# A nanobody against a loop and helix of haloacid dehalogenase

An arginine in a surface loop of Pseudomonas haloacid dehalogenase marks the site considered here: both CDR1 and CDR3 of the starting 126-residue nanobody meet it. All structures and changes in binding are computed, not measured.

Target sequence: MKTLILDAFGTLIEKRPRRTNPYTSLADAAGVEMRLPFLTRNEPISVLANELNVGFLAPYLERQIKTEIDSFLLYSDVQRTLLEWRGLGFQIAVCSNLAFEYCSAVRGLLPMVNHFIFSCEIGAAKPDPEIYATTCRVLKCRPRDALFIGDSKRADYDGPRAFGIKARLINRGQGELLAHCFPGNC

Starting nanobody: EVQLQASGGGLVQAGGSLRLSCAASGRTFEIVRVAWFRQAPGKEREFVTAINLEIDVGSYTDSVKGRFTISRDNAKNTVYLEMNSLKPEDTAVYYCATATEYRDWYEISESEYDYWGQGTQVTVSS

Predicted starting complex, target first:
């Protein structure tokens, strides 16, 4: 099977230094410690802010999200490499821990990707086995017939491997390219 | 780079108060979050409180909510921790730490605090 499952940020989309984190600011304002559950809600930050009685922050947080989205940039090798892999017959999916507002922006940057599996839409986040199970169901592939590529050891290497998916870490900080992670080069 | 100087610790009776200071120098305009951690003898270091400098809001671990207040003085590049109604279990070395960016997409962990001050001892006697 020719199936590739790719993380988004730090793999396909550049991780830039973040001076703001809207969902962390939401948690801080609401006095809650658990930020990860926001990644499994398929609802905008304004709904979450209202539930937490800090709805007055929603316009500010939404502006910060828009600023982040406007800054998204693919790594320079991504478009060409993904098109080449599709030309070789690979099915390509993105599997990402991602909040509601960012989903359409990520889809828009990656028109060559066959499937997107986002934690907020699934209701489960990496490394929860449920997201890997759902990914394989959507792709109609066996875990052993897929390769997971990402930059997080916990979410993109250990998690997939515990589920039976082959995995390869990519280190963009060390100059690695997607082509370096191609099956048989790892 | 950021350098941190934590101060204000001491010995206090249960029910008493202390104010800790974390003075920052260097590239302080890049700081996005300041936290206090504490480590009691024989225990792992634990989160106490943080201030989000973007929205000027403090967050607190449950055991200190209502008793501790974190604040900042931008003119002095200093963050304060006001500790009231102190209990013997608050005895620990207190460390301040700063983050200059958020590297995890939706989660911040102890490893994302780039710069740490030397500890200041707080001892609460019964």
């Amino acid at each position: 099977m020719k199936t590739l499952i790719l993380d988004a940020f730090g793999t396909l989309i550049e991780k830039r230094p973040r001076r703001t984190n809207p969902y962390t600011s939401l948690a801080d304002a609401a006095g809650v410690e658990m930020r990860l559950p926001f990644l499994t809600r398929n609802e905008p930050i304004s709904v979450l802010a209202n539930e937490l009685n800090v709805g007055f922050l929603a316009p500010y947080l939404e502006r910060q999200i828009k600023t982040e989205i406007d800054s998204f940039l693919l790594y320079s090798d991504v478009q060409r490499t993904l098109l080449e892999w599709r030309g070789l017959g690979f099915q390509i999916a993105v599997c990402s821990n991602l909040a509601f507002e960012y989903c359409s922006a990520v889809r828009g940057l990656l028109p060559m990707v066959n499937h997107f599996i986002f934690s907020c839409e699934i209701g489960a986040a990496k490394p929860d086995p449920e997201i890997y199970a759902t990914t394989c169901r959507v792709l109609k592939c066996r875990p052993r017939d897929a390769l997971f590529i990402g930059d997080s050891k916990r979410a993109d290497y250990d998690g997939p491997r515990a589920f039976g998916i082959k995995a390869r870490l990519i280190n963009r900080g060390q100059g690695e390219l997607l082509a370096h992670c191609f099956p048989g080069n790892c | 780079e950021v350098q941190l100087q934590a101060s204000g610790g001491g010995l206090v009776q249960a029910g008493g108060s202390l104010r800790l200071s974390c003075a920052a120098s260097g590239r302080t305009f890049e700081i996005v979050r300041v936290a206090w951690f504490r480590q009691a003898p024989g225990k792992e270091r634990e989160f106490v409180t943080a201030i989000n400098l973007e929205i000027d809001v403090g967050s607190y671990t449950d055991s200190v909510k209502g008793r501790f207040t974190i604040s900042r003085d931008n003119a002095k590049n200093t963050v304060y921790l006001e500790m009231n109604s102190l209990k013997p279990e608050d005895t620990a070395v207190y460390y301040c730490a700063t983050a200059t960016e958020y590297r995890d997409w939706y989660e911040i962990s102890e490893s994302e605090y780039d710069y740490w001050g030397q500890g200041t001892q707080v001892t609460v006697s019964s």

Numbering runs sequentially along each chain, not by an antibody scheme. The arginine, target Arg19, contacts binder Val32 and Thr100, while binder Tyr102 lies along the same loop. On the adjoining helix, target Asp28 engages binder Arg33, Asn52 and Ser59. Each step mutates the parent sequence, the best binder so far, and only improved variants are carried forward.

## CDR2 and the target helices

In step 1, the Val32→Pro and Ile55→Leu variant is predicted to bind the target more weakly. In CDR1, proline nearly loses the valine's contact with target Arg19. In CDR2, leucine keeps target Ser25 and Tyr60 and adds Leu57, apparently without compensating.

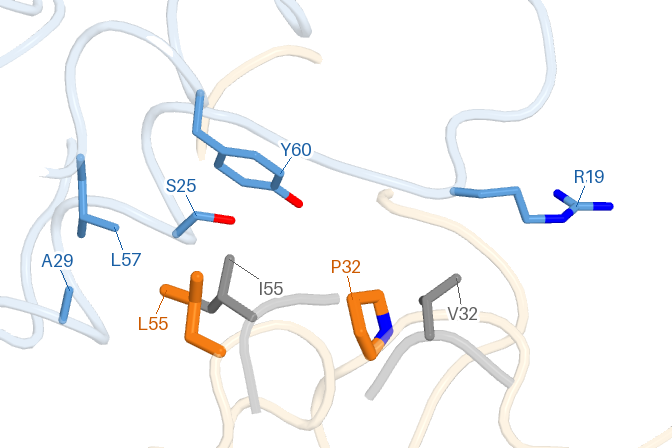
Val32→Pro and Ile55→Leu, with old side chains gray, new ones orange, and target residues including Arg19, Leu57 and Tyr60 blue. Dashes in these pictures mark polar contacts in a single prediction; the description keeps to bonds found in a majority of the models.

With Glu54→Ser, Asp104→Ser and Glu107→Ser in place, the step 2 binder is expected to underperform the parent sequence. Ser54 hydrogen-bonds to target Tyr60 and Gln64 but gives up the glutamate's Ser25 bond and its packing against Thr20 and Tyr60. Both CDR3 positions remain marginal contacts.

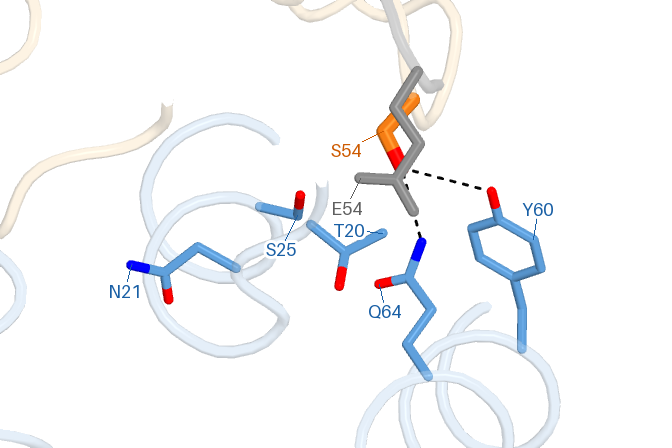
Glu54→Ser beside target Thr20, Ser25, Tyr60 and Gln64.

In step 3, Glu54→Asn and Ser59→Arg make for a better predicted binder, which becomes the parent sequence. Asn54 hydrogen-bonds to the backbone of target Arg19. Arg59 replaces serine's hydrogen bond to target Asp28 with a salt bridge and reaches the backbone of target Val32. Either mutation could explain the gain.

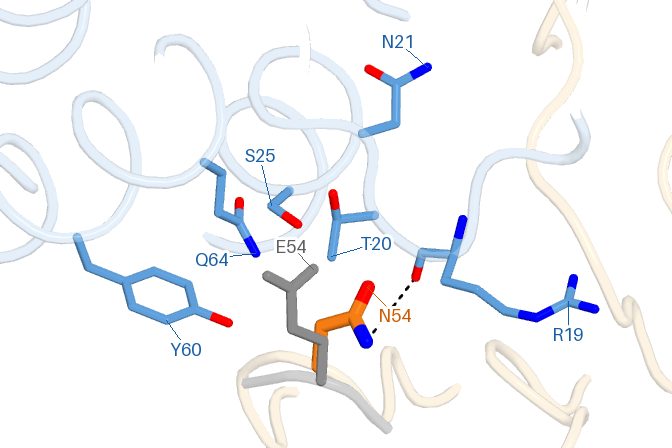
Glu54→Asn beside target Arg19, Thr20 and Tyr60.

Ile55→Val with Glu107→Ile, in step 4, is predicted to disfavor complex formation. Valine still meets target Ser25 and Tyr60, but the binder shifts and its Asn54 loses target Arg19 and Thr20. Ile107 finds no lasting partner.

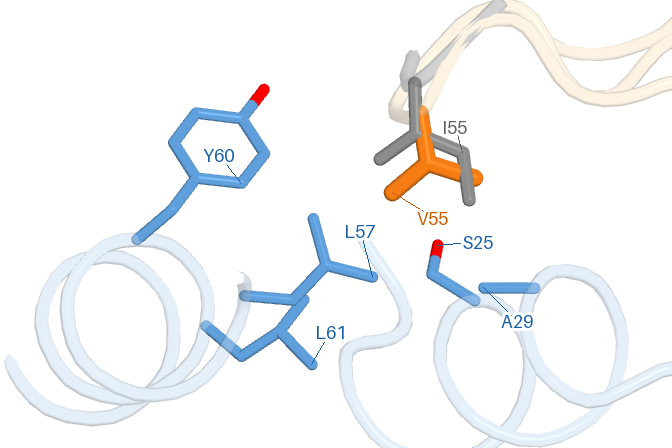
Ile55→Val beside target Ser25 and Tyr60.

## CDR1 and CDR3 around the arginine loop

Introducing Val32→Arg and Arg33→Asn in step 5 greatly lowers predicted affinity, and the complex cannot be modelled reliably. Plausibly, a positive charge beside target Arg19 is repelled, while asparagine cannot maintain the salt bridge to target Asp28.

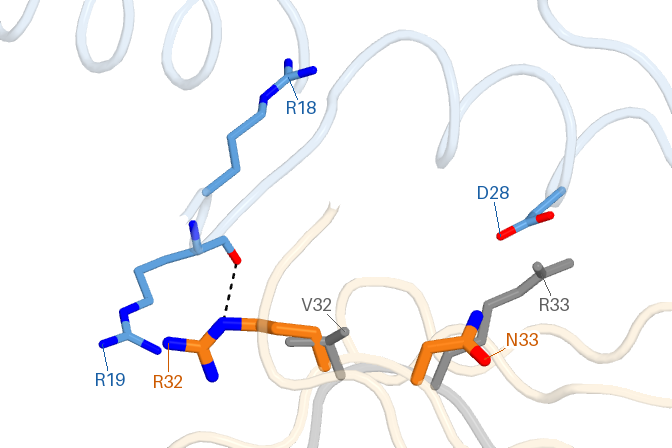
Val32→Arg and Arg33→Asn with target Arg18, Arg19 and Asp28.

All told, step 6's Tyr102→Trp, Glu107→Arg and Ile108→Trp variant is computed to bind more strongly, and it is carried forward. Trp102 keeps tyrosine's contacts with target Arg18 through Asn21 and Thr24, adding a hydrogen bond to the Arg19 backbone, as an indole NH can. Arg107 and Trp108 only graze target Glu33, and binder Arg33 loses its salt bridge. Trp102 is thus the likeliest contributor, though it is not tested alone.

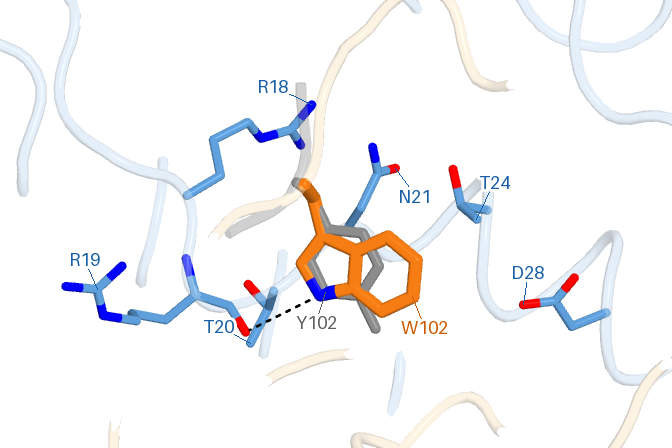
Tyr102→Trp beside target Arg18, Arg19, Asn21 and Thr24.

With Glu30→Asn, Asp104→Phe and Tyr106→Phe, the step 7 binder is predicted to fall far below the parent sequence. No dependable structure emerges, but removing the acids at 30 and 104 forfeits salt bridges to target Arg19 and Arg18, respectively.

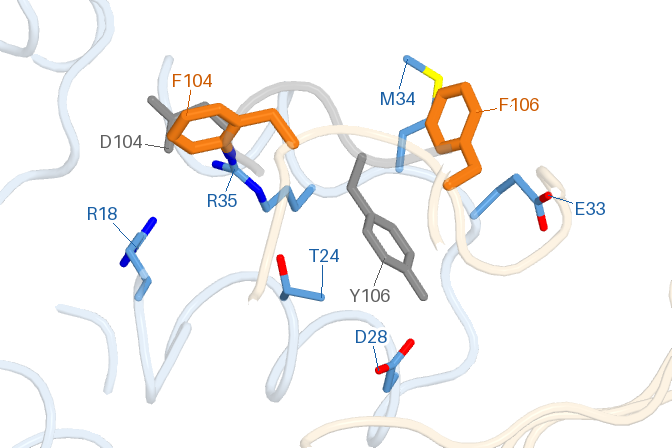
Asp104→Phe and Tyr106→Phe with target Arg18, Met34 and Arg35.

In step 8, Val32→Asn, Asn52→Asp, Thr100→Pro and Tyr106→Trp make for a much worse predicted binder, whose placement is uncertain. Asp52 may repel target Asp28, which the asparagine hydrogen-bonds, and proline may disturb the backbone bond from position 100 to target Arg19.

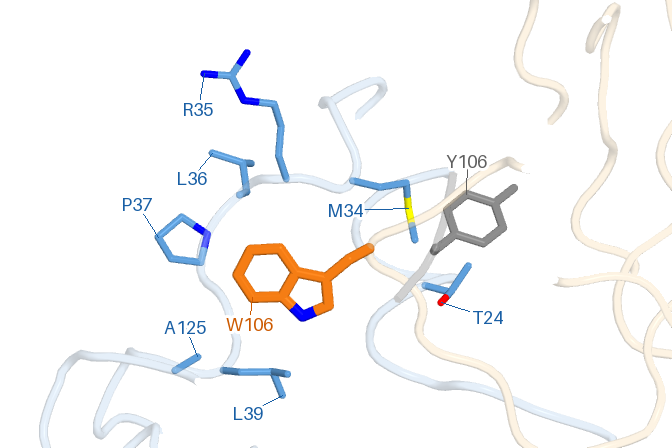
Tyr106→Trp with target Met34 and Arg35.

Step 9's Glu30→Thr, Thr100→Val, Arg103→Lys and Trp105→Gly are predicted to favor complex formation, and all enter the parent sequence. Thr30 trades a salt bridge with target Arg19 for a backbone hydrogen bond, and Val100 retains its own. Lys103 stays peripheral, while Gly105 sheds a scarcely engaged ring. The salt bridge to target Asp28 passes from binder Arg59 to Arg33. These contacts do not clearly explain the gain.

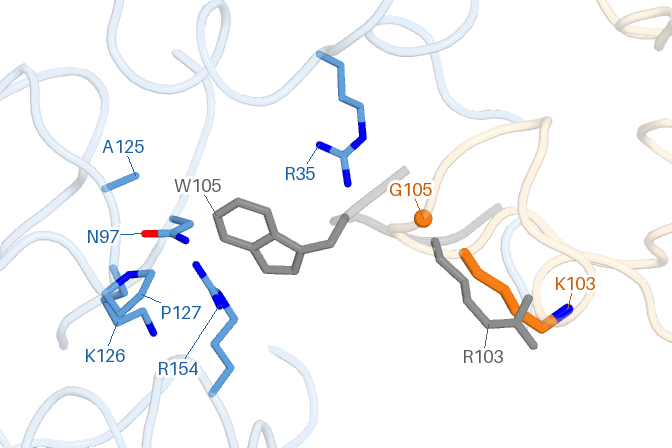
Trp105→Gly and Arg103→Lys with target Arg35, Asn97, Lys126 and Arg154.

## The helix face and its flanking loops

Introducing Ile55→Leu, Glu101→Asn, Asp104→Leu and Tyr106→Leu in step 10 sharply lowers expected affinity and leaves no trustworthy complex. Leucine cannot preserve the salt bridge Asp104 now makes with target Arg35, and packing against target Pro17, Met34 and Tyr60 may also suffer.

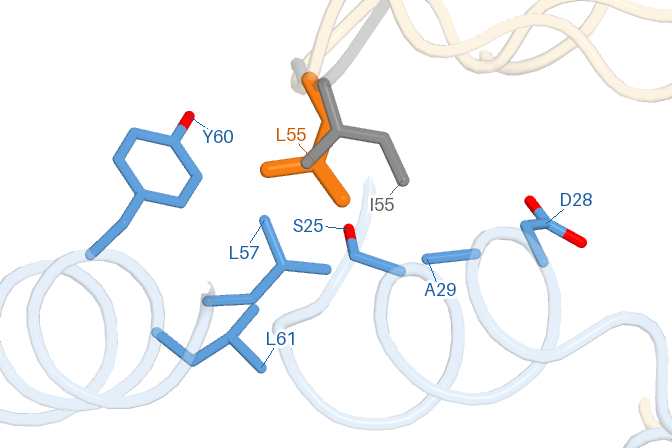
Ile55→Leu with target Ser25, Ala29 and Tyr60.

The step 11 variant, Asn52→Leu, Val100→Ile, Lys103→Arg and Tyr106→Trp, is predicted to bind far more weakly. Its geometry is unresolved, but leucine cannot supply asparagine's hydrogen bonds to target Ser25 and Asp28. Like step 8, it alters both 52 and 106, so their effects cannot be separated.

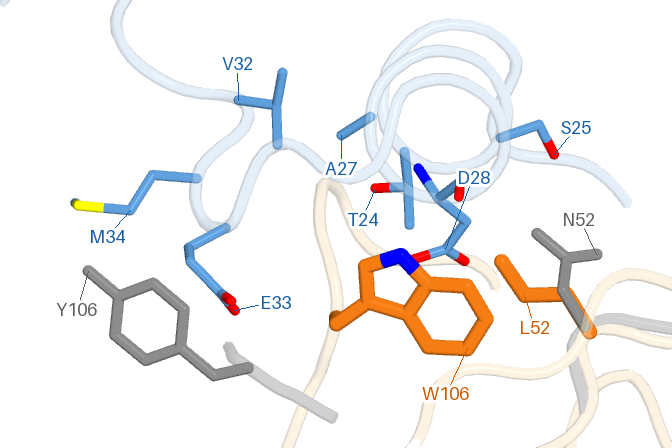
Asn52→Leu and Tyr106→Trp, laid onto the earlier design's pose, with target Ser25, Asp28 and Met34.

With Arg59→His and Trp102→Ser in place, the step 12 binder is computed to trail the parent sequence by a wide margin. His59 stays against target Asp28. Ser102 hydrogen-bonds to target Asn21, Thr24 and Arg35 but abandons Arg18 through Thr20, suggesting that small polar contacts cannot replace a broad ring.

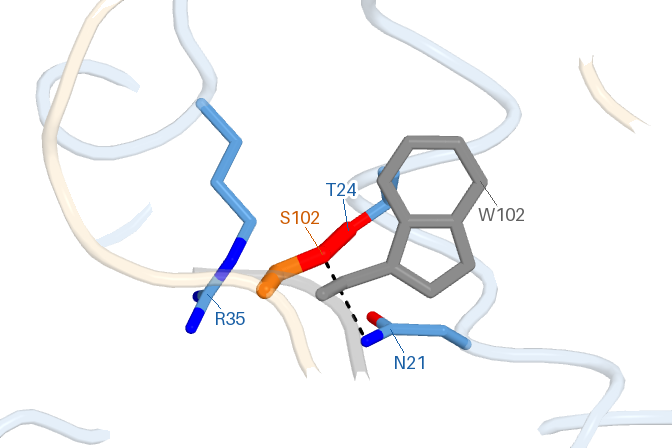
Trp102→Ser, with the old binder laid onto the new pose, beside target Asn21, Thr24 and Arg35.

In step 13, the reversions Thr30→Glu, Asn54→Glu, Arg59→Ser and Lys103→Arg make for a worse predicted binder. Glu30 regains its salt bridge to target Arg19, but binder positions 54 and 102 lose their bonds to that residue's backbone. Ser59 hardly reaches target Asp28, and Arg103 remains peripheral.

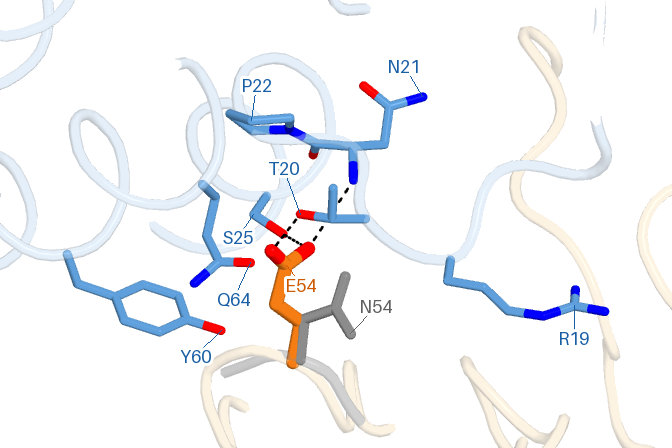
Asn54→Glu beside target Arg19, Thr20, Ser25 and Tyr60.

Arg33→Leu with Glu101→Trp, in step 14, is expected to disfavor complex formation. Trp101 simply rests on target Pro17, as glutamate does. Leu33 loses the salt bridge to target Asp28, and a renewed bridge from binder Arg59 apparently does not rescue the pair.

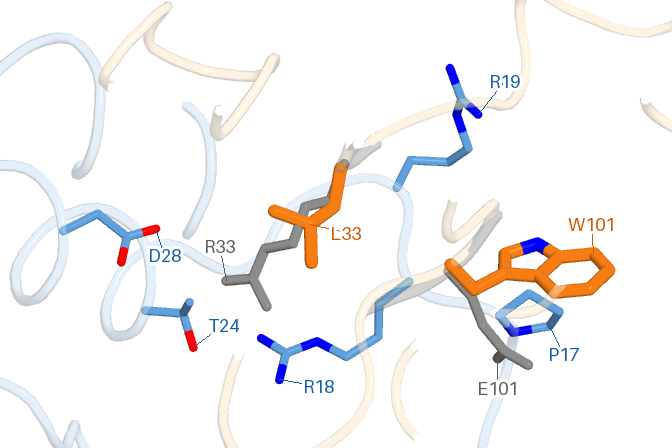
Arg33→Leu and Glu101→Trp beside target Pro17 and Asp28.

## The backbone of the arginine loop

Introducing Arg59→Ser and Trp102→Leu in step 15 lowers modelled affinity. Leu102 keeps the backbone pairing with target Arg18 but packs only against Asn21, and binder Val100 loses its bond to target Arg19. Ser59 again makes little contact with target Asp28, so both smaller side chains may contribute.

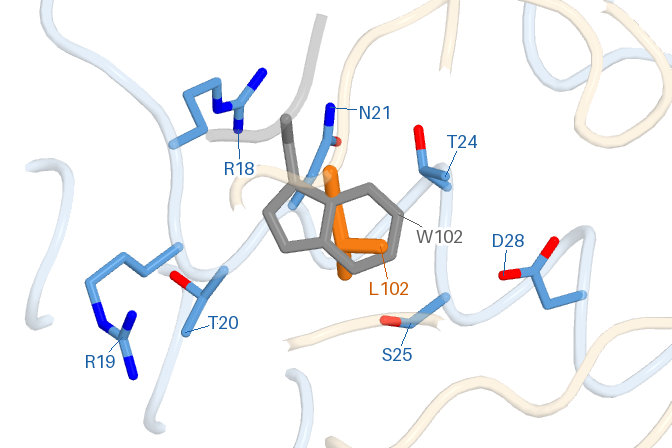
Trp102→Leu beside target Arg18, Arg19 and Asn21.

All told, step 16's Thr30→Lys, Asn54→Tyr, Arg107→His and Trp108→Arg variant is predicted to bind more weakly. Lys30 and Tyr54 preserve hydrogen bonds to target Arg19, and Arg108 pairs with target Glu33. The cost may lie in position 107 losing salt bridges to target Asp28 and Glu33, or position 54 losing its bond to target Tyr60.

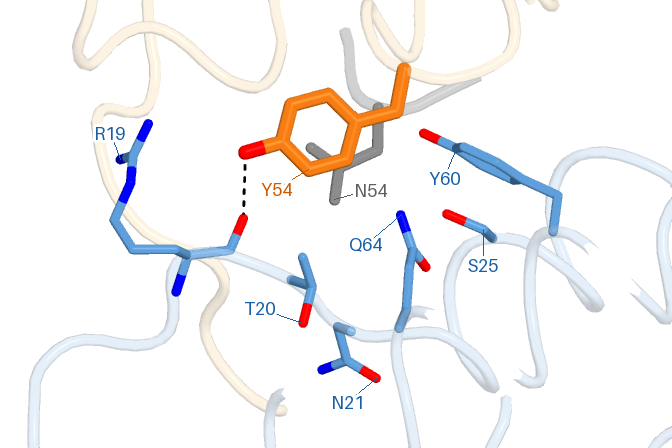
Asn54→Tyr beside target Arg19, Thr20 and Tyr60.

With Val32→Lys, Asn54→Asp, Ile55→Phe and Tyr106→Phe, the step 17 binder is expected to underperform the parent sequence severely, and no credible arrangement is found. Lysine may repel target Arg19, aspartate's side chain cannot donate a hydrogen bond to that residue's backbone, and Phe55 may crowd the helices.

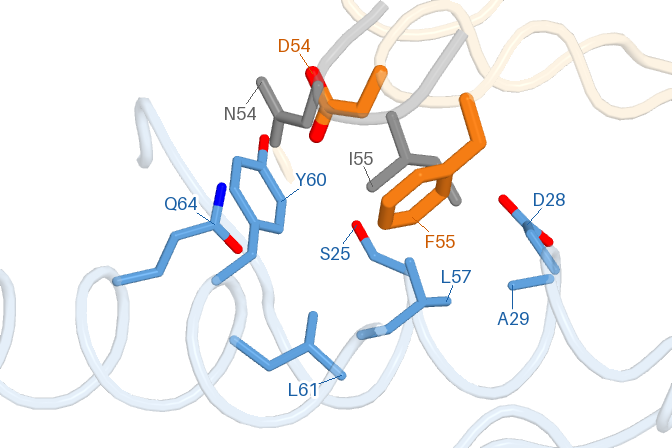
Asn54→Asp and Ile55→Phe with target Ser25, Ala29 and Tyr60.

In step 18, Thr30→Glu, Arg59→Ser and Trp102→Tyr make for a far worse predicted binder. Tyrosine covers the same residues as tryptophan, but binder positions 30, 54 and 102 all lose hydrogen bonds to target Arg19, and Ser59 only brushes target Asp28. Covering the loop seems insufficient without these contacts.

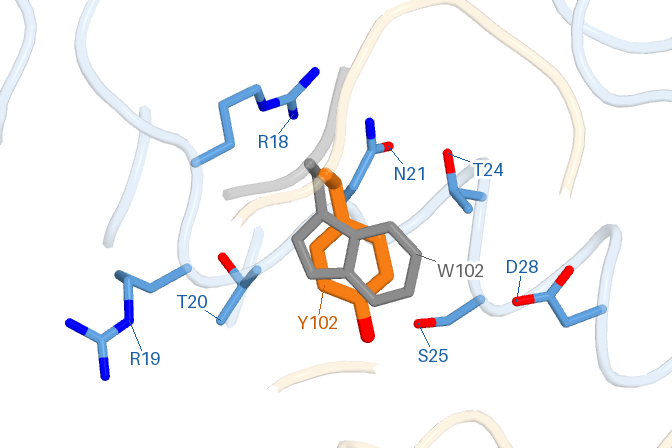
Trp102→Tyr beside target Arg18, Arg19, Asn21 and Thr24.

## What the site asks of a binder

The best design comes from step 9 and is predicted to bind far better than the starting nanobody. It carries Glu30→Thr, Glu54→Asn, Ser59→Arg, Thr100→Val, Tyr102→Trp, Arg103→Lys, Trp105→Gly, Glu107→Arg and Ile108→Trp.

Final sequence: EVQLQASGGGLVQAGGSLRLSCAASGRTFTIVRVAWFRQAPGKEREFVTAINLNIDVGRYTDSVKGRFTISRDNAKNTVYLEMNSLKPEDTAVYYCATAVEWKDGYRWSESEYDYWGQGTQVTVSS

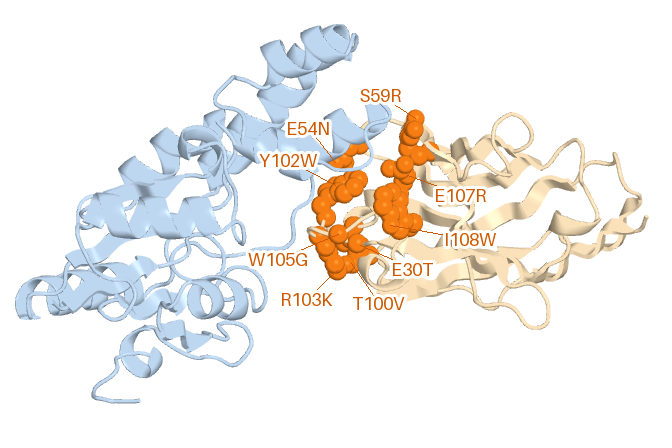
The final complex, with the target pale blue, the binder pale orange and side chains that differ from the start as orange spheres.

Because mutations always arrive in groups, preferences at single positions are inferences. The predictions favor a binder that both covers and hydrogen-bonds the target's Arg19 loop. Binder Trp102 supplies a broad ring and a donor, Asn54 a neutral donor and Val32 a compact nonpolar contact, while positions 30 and 100 bond through their backbones.

On the helices, they favor binder Asn52 bonding to target Ser25 and Asp28, and binder Ile55 packing against target Ser25, Ala29 and Tyr60. Charges complement the target locally, with binder arginines at 33, 59 and 107 around target Asp28 and Glu33, and binder Asp104 facing target Arg35. A large side chain at binder position 105 appears dispensable.

The predictions disfavor variants that shrink binder Trp102, replace Asn52 or Ile55, put polar or positive side chains at position 32, or remove those complementary charges.